Mutating an antibody Fv against a plant leucine-rich repeat protein

The target was the leucine-rich repeat-containing N-terminal plant-type domain-containing protein from Pentapetalae.

Target sequence: MWNNISGEIPVEIGNITSLELIFLSGNELTGAVPEQLGFLPNLRIMQIDDNKLSGPIPLSFANLNKTKHFHMNNNSLSGQIPAELSKLPNLIHLLLDNNNFSGILPPELSKTPNLTILYAFLFCPMCIVT

Starting Fv, numbered sequentially along each chain: VH: QVQLVQSGAEVKKPGSSVKVSCKASGGFTEDLAISWVRQAPGQGLEWMGGILPEYGFANYAQKFQGRVTITADESTSTAYMELSSLRSEDTAVYYCARSPYLPEDRNAIWGQGTMVTVSS VL: DIQMTQSPSTLSASVGDRVTITCRASRDIHFYLAWYQQKPGKAPKLLIYLANKLQSGVPSRFSGSGSGTEFTLTISSLQPDDFATYYCQQDYRTLGLTFGGGTKVEIK

This is the structural model for those sequences.
Amino acid sequence: MWNNISGEIPVEIGNITSLELIFLSGNELTGAVPEQLGFLPNLRIMQIDDNKLSGPIPLSFANLNKTKHFHMNNNSLSGQIPAELSKLPNLIHLLLDNNNFSGILPPELSKTPNLTILYAFLFCPMCIVT
Amino acid sequence: QVQLVQSGAEVKKPGSSVKVSCKASGGFTEDLAISWVRQAPGQGLEWMGGILPEYGFANYAQKFQGRVTITADESTSTAYMELSSLRSEDTAVYYCARSPYLPEDRNAIWGQGTMVTVSS
Amino acid sequence: DIQMTQSPSTLSASVGDRVTITCRASRDIHFYLAWYQQKPGKAPKLLIYLANKLQSGVPSRFSGSGSGTEFTLTISSLQPDDFATYYCQQDYRTLGLTFGGGTKVEIK
């Protein structure tokens, strides 16, 4: 929810293996996105958009085989968008716009099997709409 | 297809509470969200809050925070909305609806509505 | 809460007219916008989801467009069955939905 929670996302959240939903949208969270969130075997929704998060999308997020929604837009995320996200079998919505990503939009994302919304405005010469 | 069946109309006095039920006739499914929406006579639709019954996770519109409680009972496949400290302005039709939680569950399923009249 | 501002509040039109209804979000909601039709005494009916996708069974004269903060519902040629009230609704925030104020489409 949309609150005034501040600080960093605790790495210990990755130990909650039963966790299926992360709703941290619209807060004042800072720091890097912990790679430990990519170890959540049952995670279905990750909504961490509209915060002050920084650093890269962790490569471990390519392990989130049950996740359907990645909302990471409106932060200060950086680095390159991992091409490995194209391998996620259940990914439907990937929102990455209004961040500081660099490099190209990986062309492999066009081959993501269930992706219907890809929004990476600053780096989206081809938006996937399927 | 699931139908949403709501409890009957209620007449309440100011200051009391009302609890409206919403039964999912086909049961609660995975990734289901139930929203509560009200409509005062001649007025627009107003989202009050909703719940993910699978997780027992509820959230509320800012306007209703502190007065509304939304719950669900998985064993009876029934969601509930309780509104406290009723005022005449709370006179409305109250709907439950299947909220768009995941794209594949796009739905047009609404309960029939429950009229709640608040009068002295 | 994300506020949805809908205009006009009332619209008078004749059968055959092109009708356009607009909806503005208080912040970027990408494509997460739905349009509903409601007739008196009835629950709302979903017309459009994801800004521009037509719900099954809805006539093709209905269309939606827009993204981000500005959205439009268009009825290309108004029919007698289309006199109703229309609502936009954002679903960008899971369990944080909001409706626009509505647009009543009346005869004349």
């Amino acid at each position: 929810m949309w609150n005034n929670i501040s600080g960093e996302i605790p790495v210990e959240i990755g130990n909650i293996t039963s966790l299926e939903l992360i709703f941290l949208s619209g807060n004042e969270l800072t720091g890097a996105v912990p790679e430990q969130l990519g170890f959540l075997p049952n995670l279905r929704i990750m909504q961490i958009d509209d915060n002050k998060l920084s650093g890269p999308i962790p490569l471990s997020f390519a392990n989130l085989n049950k996740t359907k929604h990645f909302h990471m837009n409106n932060n200060s995320l950086s680095g390159q968008i991992p091409a490995e996200l194209s391998k996620l079998p259940n990914l439907i919505h990937l929102l990455l716009d209004n961040n500081n990503f660099s490099g190209i939009l990986p062309p492999e994302l066009s081959k993501t099997p269930n992706l219907t919304i890809l929004y990476a405005f600053l780096f989206c010469p081809m938006c996937i709409v399927t | 297809q699931v139908q949403l069946v709501q409890s009957g109309a209620e007449v309440k006095k100011p200051g009391s509470s009302v609890k409206v039920s919403c039964k999912a006739s086909g049961g609660f499914t995975e990734d289901l969200a139930i929203s509560w929406v009200r409509q005062a006579p001649g007025q627009g639709l107003e989202w009050m809050g909703g719940i993910l019954p699978e997780y027992g996770f509820a959230n509320y519109a800012q306007k209703f925070q502190g007065r509304v409680t939304i719950t669900a009972d998985e064993s009876t496949s029934t969601a509930y909305m309780e509104l406290s400290s009723l005022r005449s302005e709370d006179t409305a039709v109250y709907y439950c609806a299947r909220s768009p939680y995941l794209p594949e569950d796009r739905n047009a399923i609404w309960g029939q509505g429950t009229m709640v009249t608040v009068s002295s | 809460d994300i506020q949805m501002t809908q205009s006009p509040s009332t619209l008078s039109a004749s059968v055959g007219d092109r009708v356009t209804i607009t909806c503005r979000a208080s912040r970027d909601i990408h494509f997460y916008l739905a349009w509903y039709q409601q007739k008196p005494g009835k629950a709302p009916k979903l017309l459009i989801y994801l800004a521009n996708k037509l719900q099954s069974g809805v006539p093709s004269r209905f269309s939606g467009s827009g993204s981000g903060t500005e959205f439009t519902l268009t009825i290309s040629s108004l029919q007698p069955d289309d006199f109703a009230t229309y609502y936009c609704q954002q679903d960008y925030r899971t369990l944080g939905l909001t409706f626009g104020g509505g647009t009543k489409v009346e005869i004349k």

All structures and outcomes here came from prediction, with no assay behind them.

The first step combined VH L102R with VL Y32F and T94P. VH L102 had rested on target K68 and H69, VL Y32 had hydrogen-bonded to target H71 and touched L95, and VL T94 had met target F23 and hydrogen-bonded to Q47. Here's my read: probably a loss in predicted affinity. The phenylalanine lay against target L95 and I117, but the arginine only grazed I92 and H93, and the proline hardly reached Q47. Losing two hydrogen bonds and the leucine's packing may have been the cost.

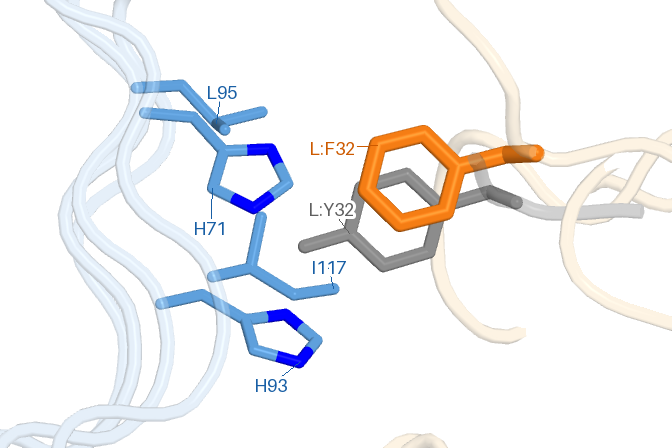
VL Y32F near target H71, H93, L95 and I117, with the old side chain gray, the new one orange and the target blue. In every panel, a dashed line is a polar contact in that particular model; some don't hold up in repeat predictions, and the text doesn't count them.

Next came VL Y92D and R93F. The tyrosine had hydrogen-bonded to target D49 and N73, and the arginine had leaned on target W2. The way I see it, this was a non-event for predicted binding. The aspartate sat near the like charge of target D49, and the phenylalanine found no lasting partner. The pose shifted and VH Y101 reached target H69, perhaps compensating.

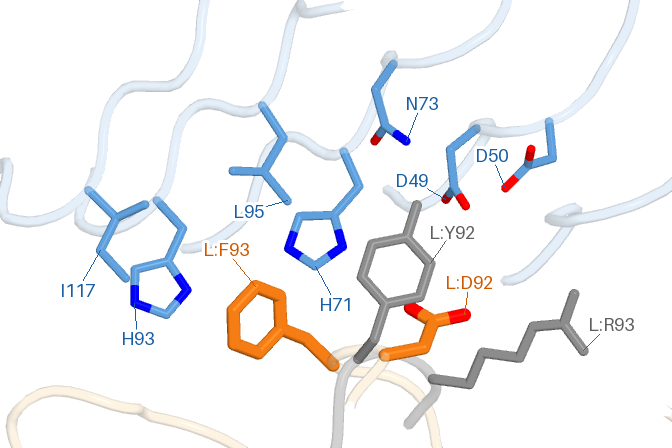
VL Y92D and R93F with target D49, D50, H71 and N73.

Step three paired VH E30Y with VL H30I. The glutamate had formed a salt bridge with target R44, while the histidine had touched target N73 and Y119 and hydrogen-bonded to D97. Against the target, this variant showed a computed loss in affinity. It gave no reliable pose to inspect, though I suspect that removing polar partners from two charged target residues hurt.

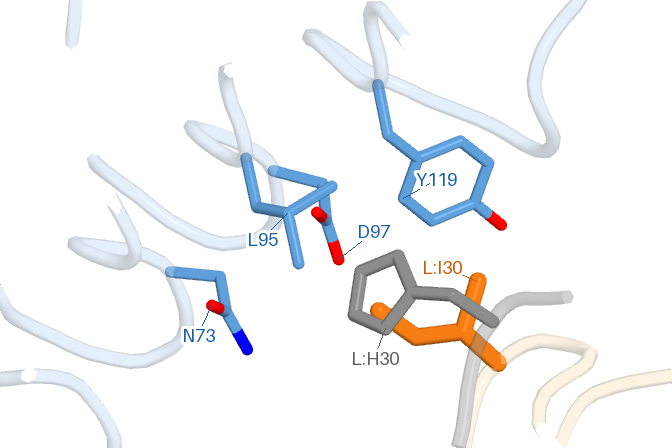
VL H30I with target N73, L95, D97 and Y119.

VL Y32L and R93S replaced the tyrosine at target H71 and L95 and the arginine on target W2. This binder was predicted to bind more weakly than the template, still the starting Fv. The leucine held no steady contact, and the serine just brushed W2. VL 32 may need a ring to reach the target.

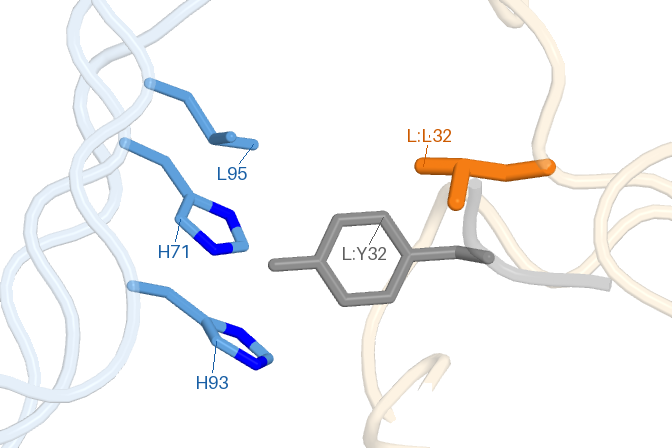
VL Y32L with target H71, H93 and L95.

Step five made VH Y101T and VL D28E. The tyrosine had covered target I45, and the aspartate had sat close to target D97, another acid. My read: probably no real difference in modelled affinity. Neither new residue kept a contact. Lost packing and eased repulsion may have cancelled, or neither mattered much.

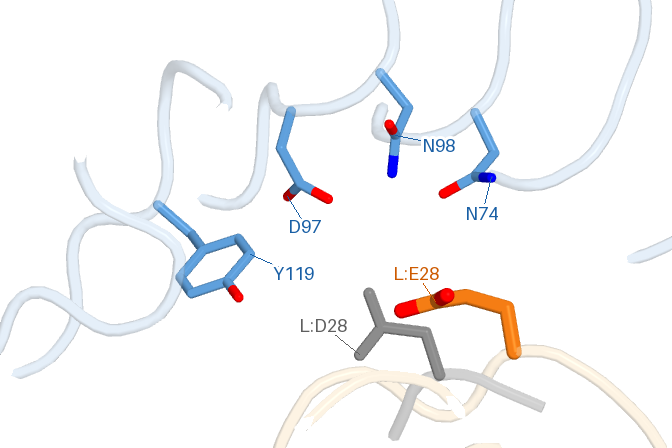
VL D28E with target N74, D97, N98 and Y119.

VL H30K and Y32F changed the histidine bonded to target D97 and the tyrosine bonded to target H71. As I see it, this was a gain for predicted binding, and it became the template. The lysine formed a salt bridge with D97 and lay along target L95 and Y119, while the phenylalanine nestled against H93, L95 and I117. Complementary charge and a better hydrophobic fit probably outweighed the lost hydrogen bonds, though I couldn't divide the credit.

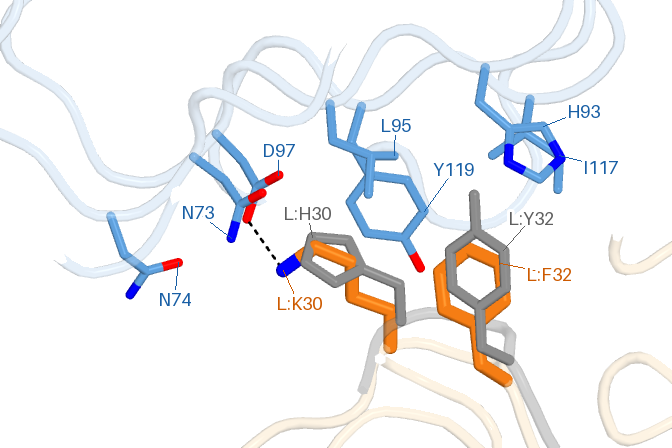
VL H30K and Y32F with target H93, L95, D97, I117 and Y119.

Step seven brought VH Y101L and L102N with VL F31M and L97Y. In the template, VH Y101 touched target I45, VH L102 touched target H69, VL F31 touched target Y119 and M126, and VL L97 had no regular partner. The variant showed a computed gain in affinity and was carried forward. VH L101 kept the I45 contact, VH N102 hydrogen-bonded to H69, and the unchanged VH E104 gained a bond to target H93. VL M31 only skimmed Y119 and VL Y97 stayed clear, so I'd look to the polar contacts of CDR-H3 for the reason.

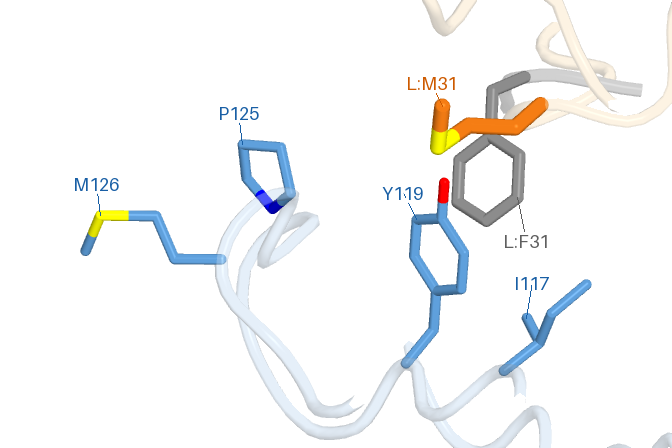
VL F31M with target I117, Y119, P125 and M126.

VH A58M and P103D went in with VL D28F. The alanine had no steady contact, the proline grazed target H93, and the aspartate still sat near target D97. This binder was expected to bind more weakly than the template. VH M58 stayed off the target and VL F28 brushed D97. VH D103 hydrogen-bonded to target H93 and T116, but VH N102 and E104 lost their bonds. The new acid may simply have displaced its neighbours.

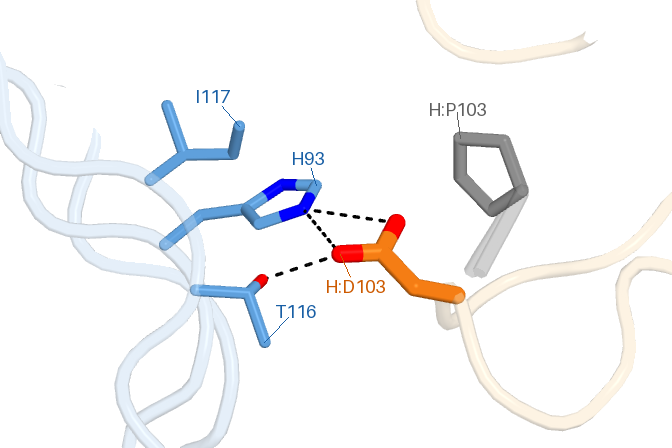
VH P103D with target H93, T116 and I117.

Step nine introduced VH A33I and A108S with VL G96L, at positions without steady target contact. My read was a probable gain in predicted affinity, and all three joined the template. None of the new side chains engaged the target either, although VH L101 gained target H69 and VH N102 gained target I92. The loops may have settled differently, but the contacts did not really explain it.

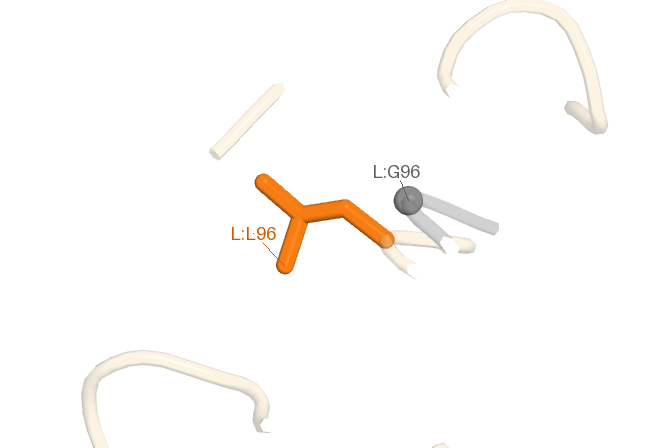
VL G96L, with no target residue close enough to draw.

Then came VH N59P and E104D with VL Y92F. The asparagine had hydrogen-bonded to the backbone of target M1, the glutamate to target H93 and T116, and the tyrosine to target D49, D50 and N73. To my eye, this was a large loss for predicted binding. The proline let go of M1, and the phenylalanine, lacking a hydroxyl, made only glancing contacts. The shorter aspartate kept both bonds but no longer lay against target T116 and I117. These losses probably added up, since VL Y92 had been replaced in step two without a net penalty.

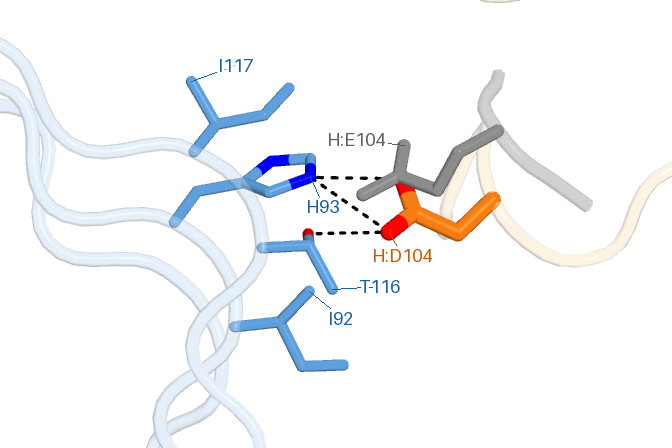
VH E104D with target I92, H93, T116 and I117.

VH Y55H and L101K replaced a tyrosine lying across target E20, L21 and R44 and a leucine on target I45 and H69. The variant showed a large computed loss in affinity. The histidine held E20 and L21, hydrogen-bonding to the former, but missed R44. The lysine scarcely met I45 or H69, and VH E104 lost its hold on target H93. A charge beside hydrophobic I45 may have unsettled CDR-H3, where neutral residues had been tolerated.

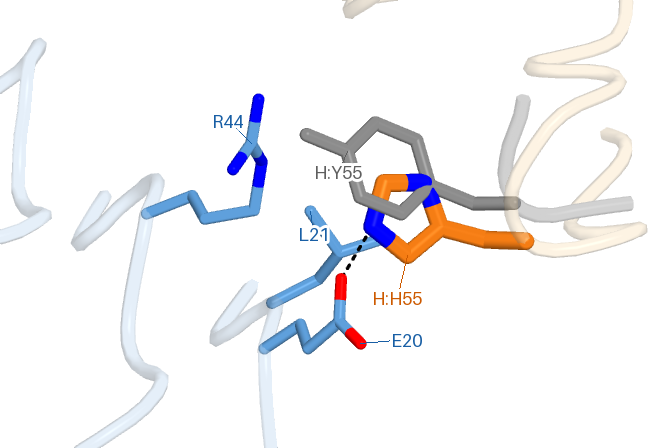
VH Y55H with target E20, L21 and R44.

Step twelve tried VH D31S and VL F32Y. The aspartate had formed a salt bridge with target K68, and the phenylalanine had rested on target L95 and I117. This binder was predicted to bind more weakly than the template. The serine hydrogen-bonded to target R44, while the tyrosine bonded to target H93 and left I117. Both VH D31 and E30 lost their bridges to K68, and the new hydrogen bonds were probably a poor exchange.

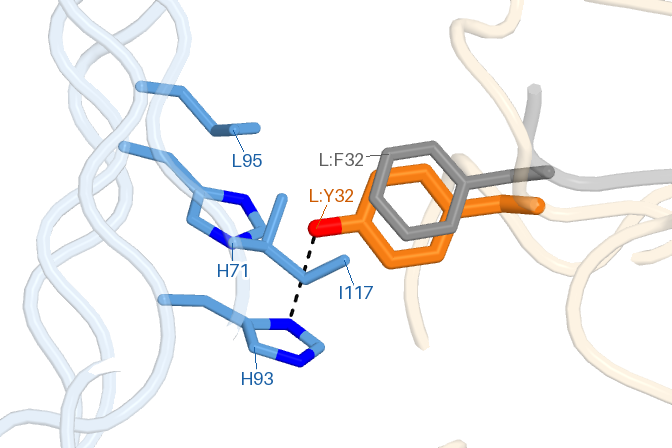
VL F32Y with target H71, H93, L95 and I117.

VH L52V and E104Y came with VL K30R and T94A. VH L52 and VL T94 had both touched target F23, the threonine also bonding to Q47. VH E104 had bonded to target H93 and T116, and VL K30 had paired with target D97. Here's my read: probably a large loss in predicted affinity. No trustworthy pose emerged, so I couldn't assign blame, but trimming both F23 partners while removing hydrogen bonds was plausibly too much.

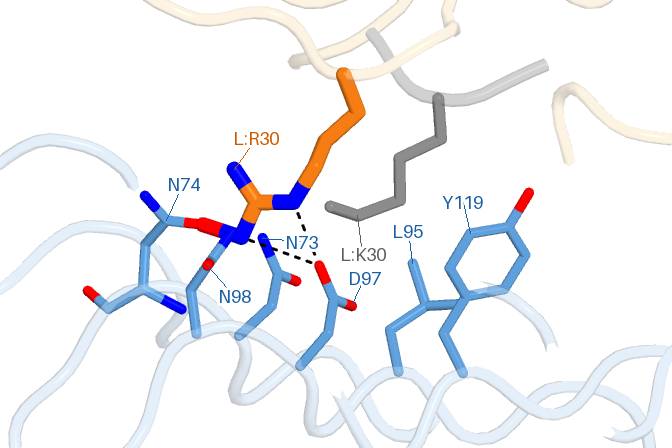
VL K30R with target N73, L95, D97 and Y119.

Step fourteen made VH N102H and P103Y. The asparagine had hydrogen-bonded to target H69 and touched I92, while the proline barely reached target H93. The way I see it, this was a gain for predicted binding, and both were kept. The histidine preserved those contacts and added target K68, and the tyrosine spread across target H71, H93 and I117. The rings probably covered surface that the smaller residues had left open.

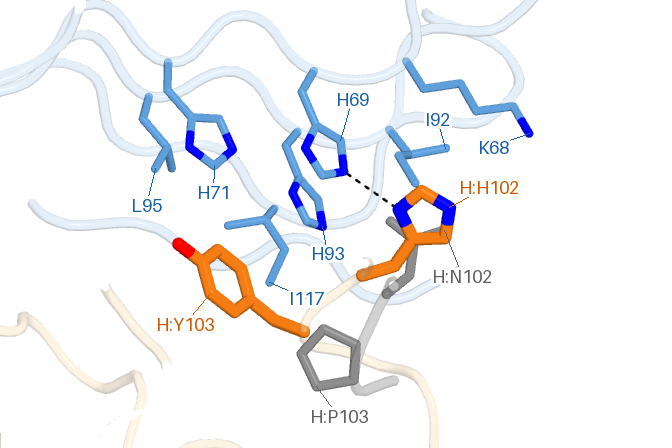
VH N102H and P103Y with target K68, H69, H71, I92, H93 and I117.

That design was the best overall, with a confidently modelled interface and far better predicted binding than the start. It carried VH A33I, Y101L, L102H, P103Y and A108S, plus VL H30K, F31M, Y32F, G96L and L97Y.

Final sequence: VH: QVQLVQSGAEVKKPGSSVKVSCKASGGFTEDLIISWVRQAPGQGLEWMGGILPEYGFANYAQKFQGRVTITADESTSTAYMELSSLRSEDTAVYYCARSPLHYEDRNSIWGQGTMVTVSS VL: DIQMTQSPSTLSASVGDRVTITCRASRDIKMFLAWYQQKPGKAPKLLIYLANKLQSGVPSRFSGSGSGTEFTLTISSLQPDDFATYYCQQDYRTLLYTFGGGTKVEIK

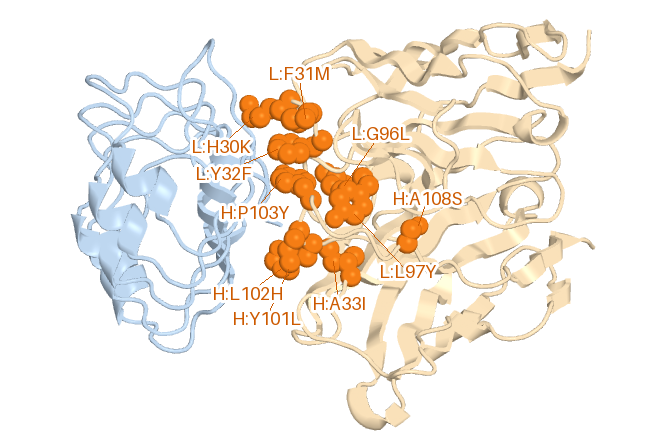
The final complex, with the target pale blue, the binder pale orange and side chains differing from the start as orange spheres.

The predictions favored complementary charges around a well-packed set of target strands, though every mutation was tested in company. That meant acids at VH 30, 31 and 54 for target R44 and K68, and lysine at VL 30 for target D97. Over target H69, H71, H93, L95 and I117, they favored leucine at VH 101, a hydrogen-bonding ring at VH 102, tyrosine at VH 103 and phenylalanine at VL 32. The best design also kept VH L52 and F57 on target F23, and hydrogen bonds from VH Y55 and E104 and VL Y92 and T94. On these predictions, I would avoid charges at VH 101 to 103, losing the ring at VL 32, and stripping several polar contacts at once.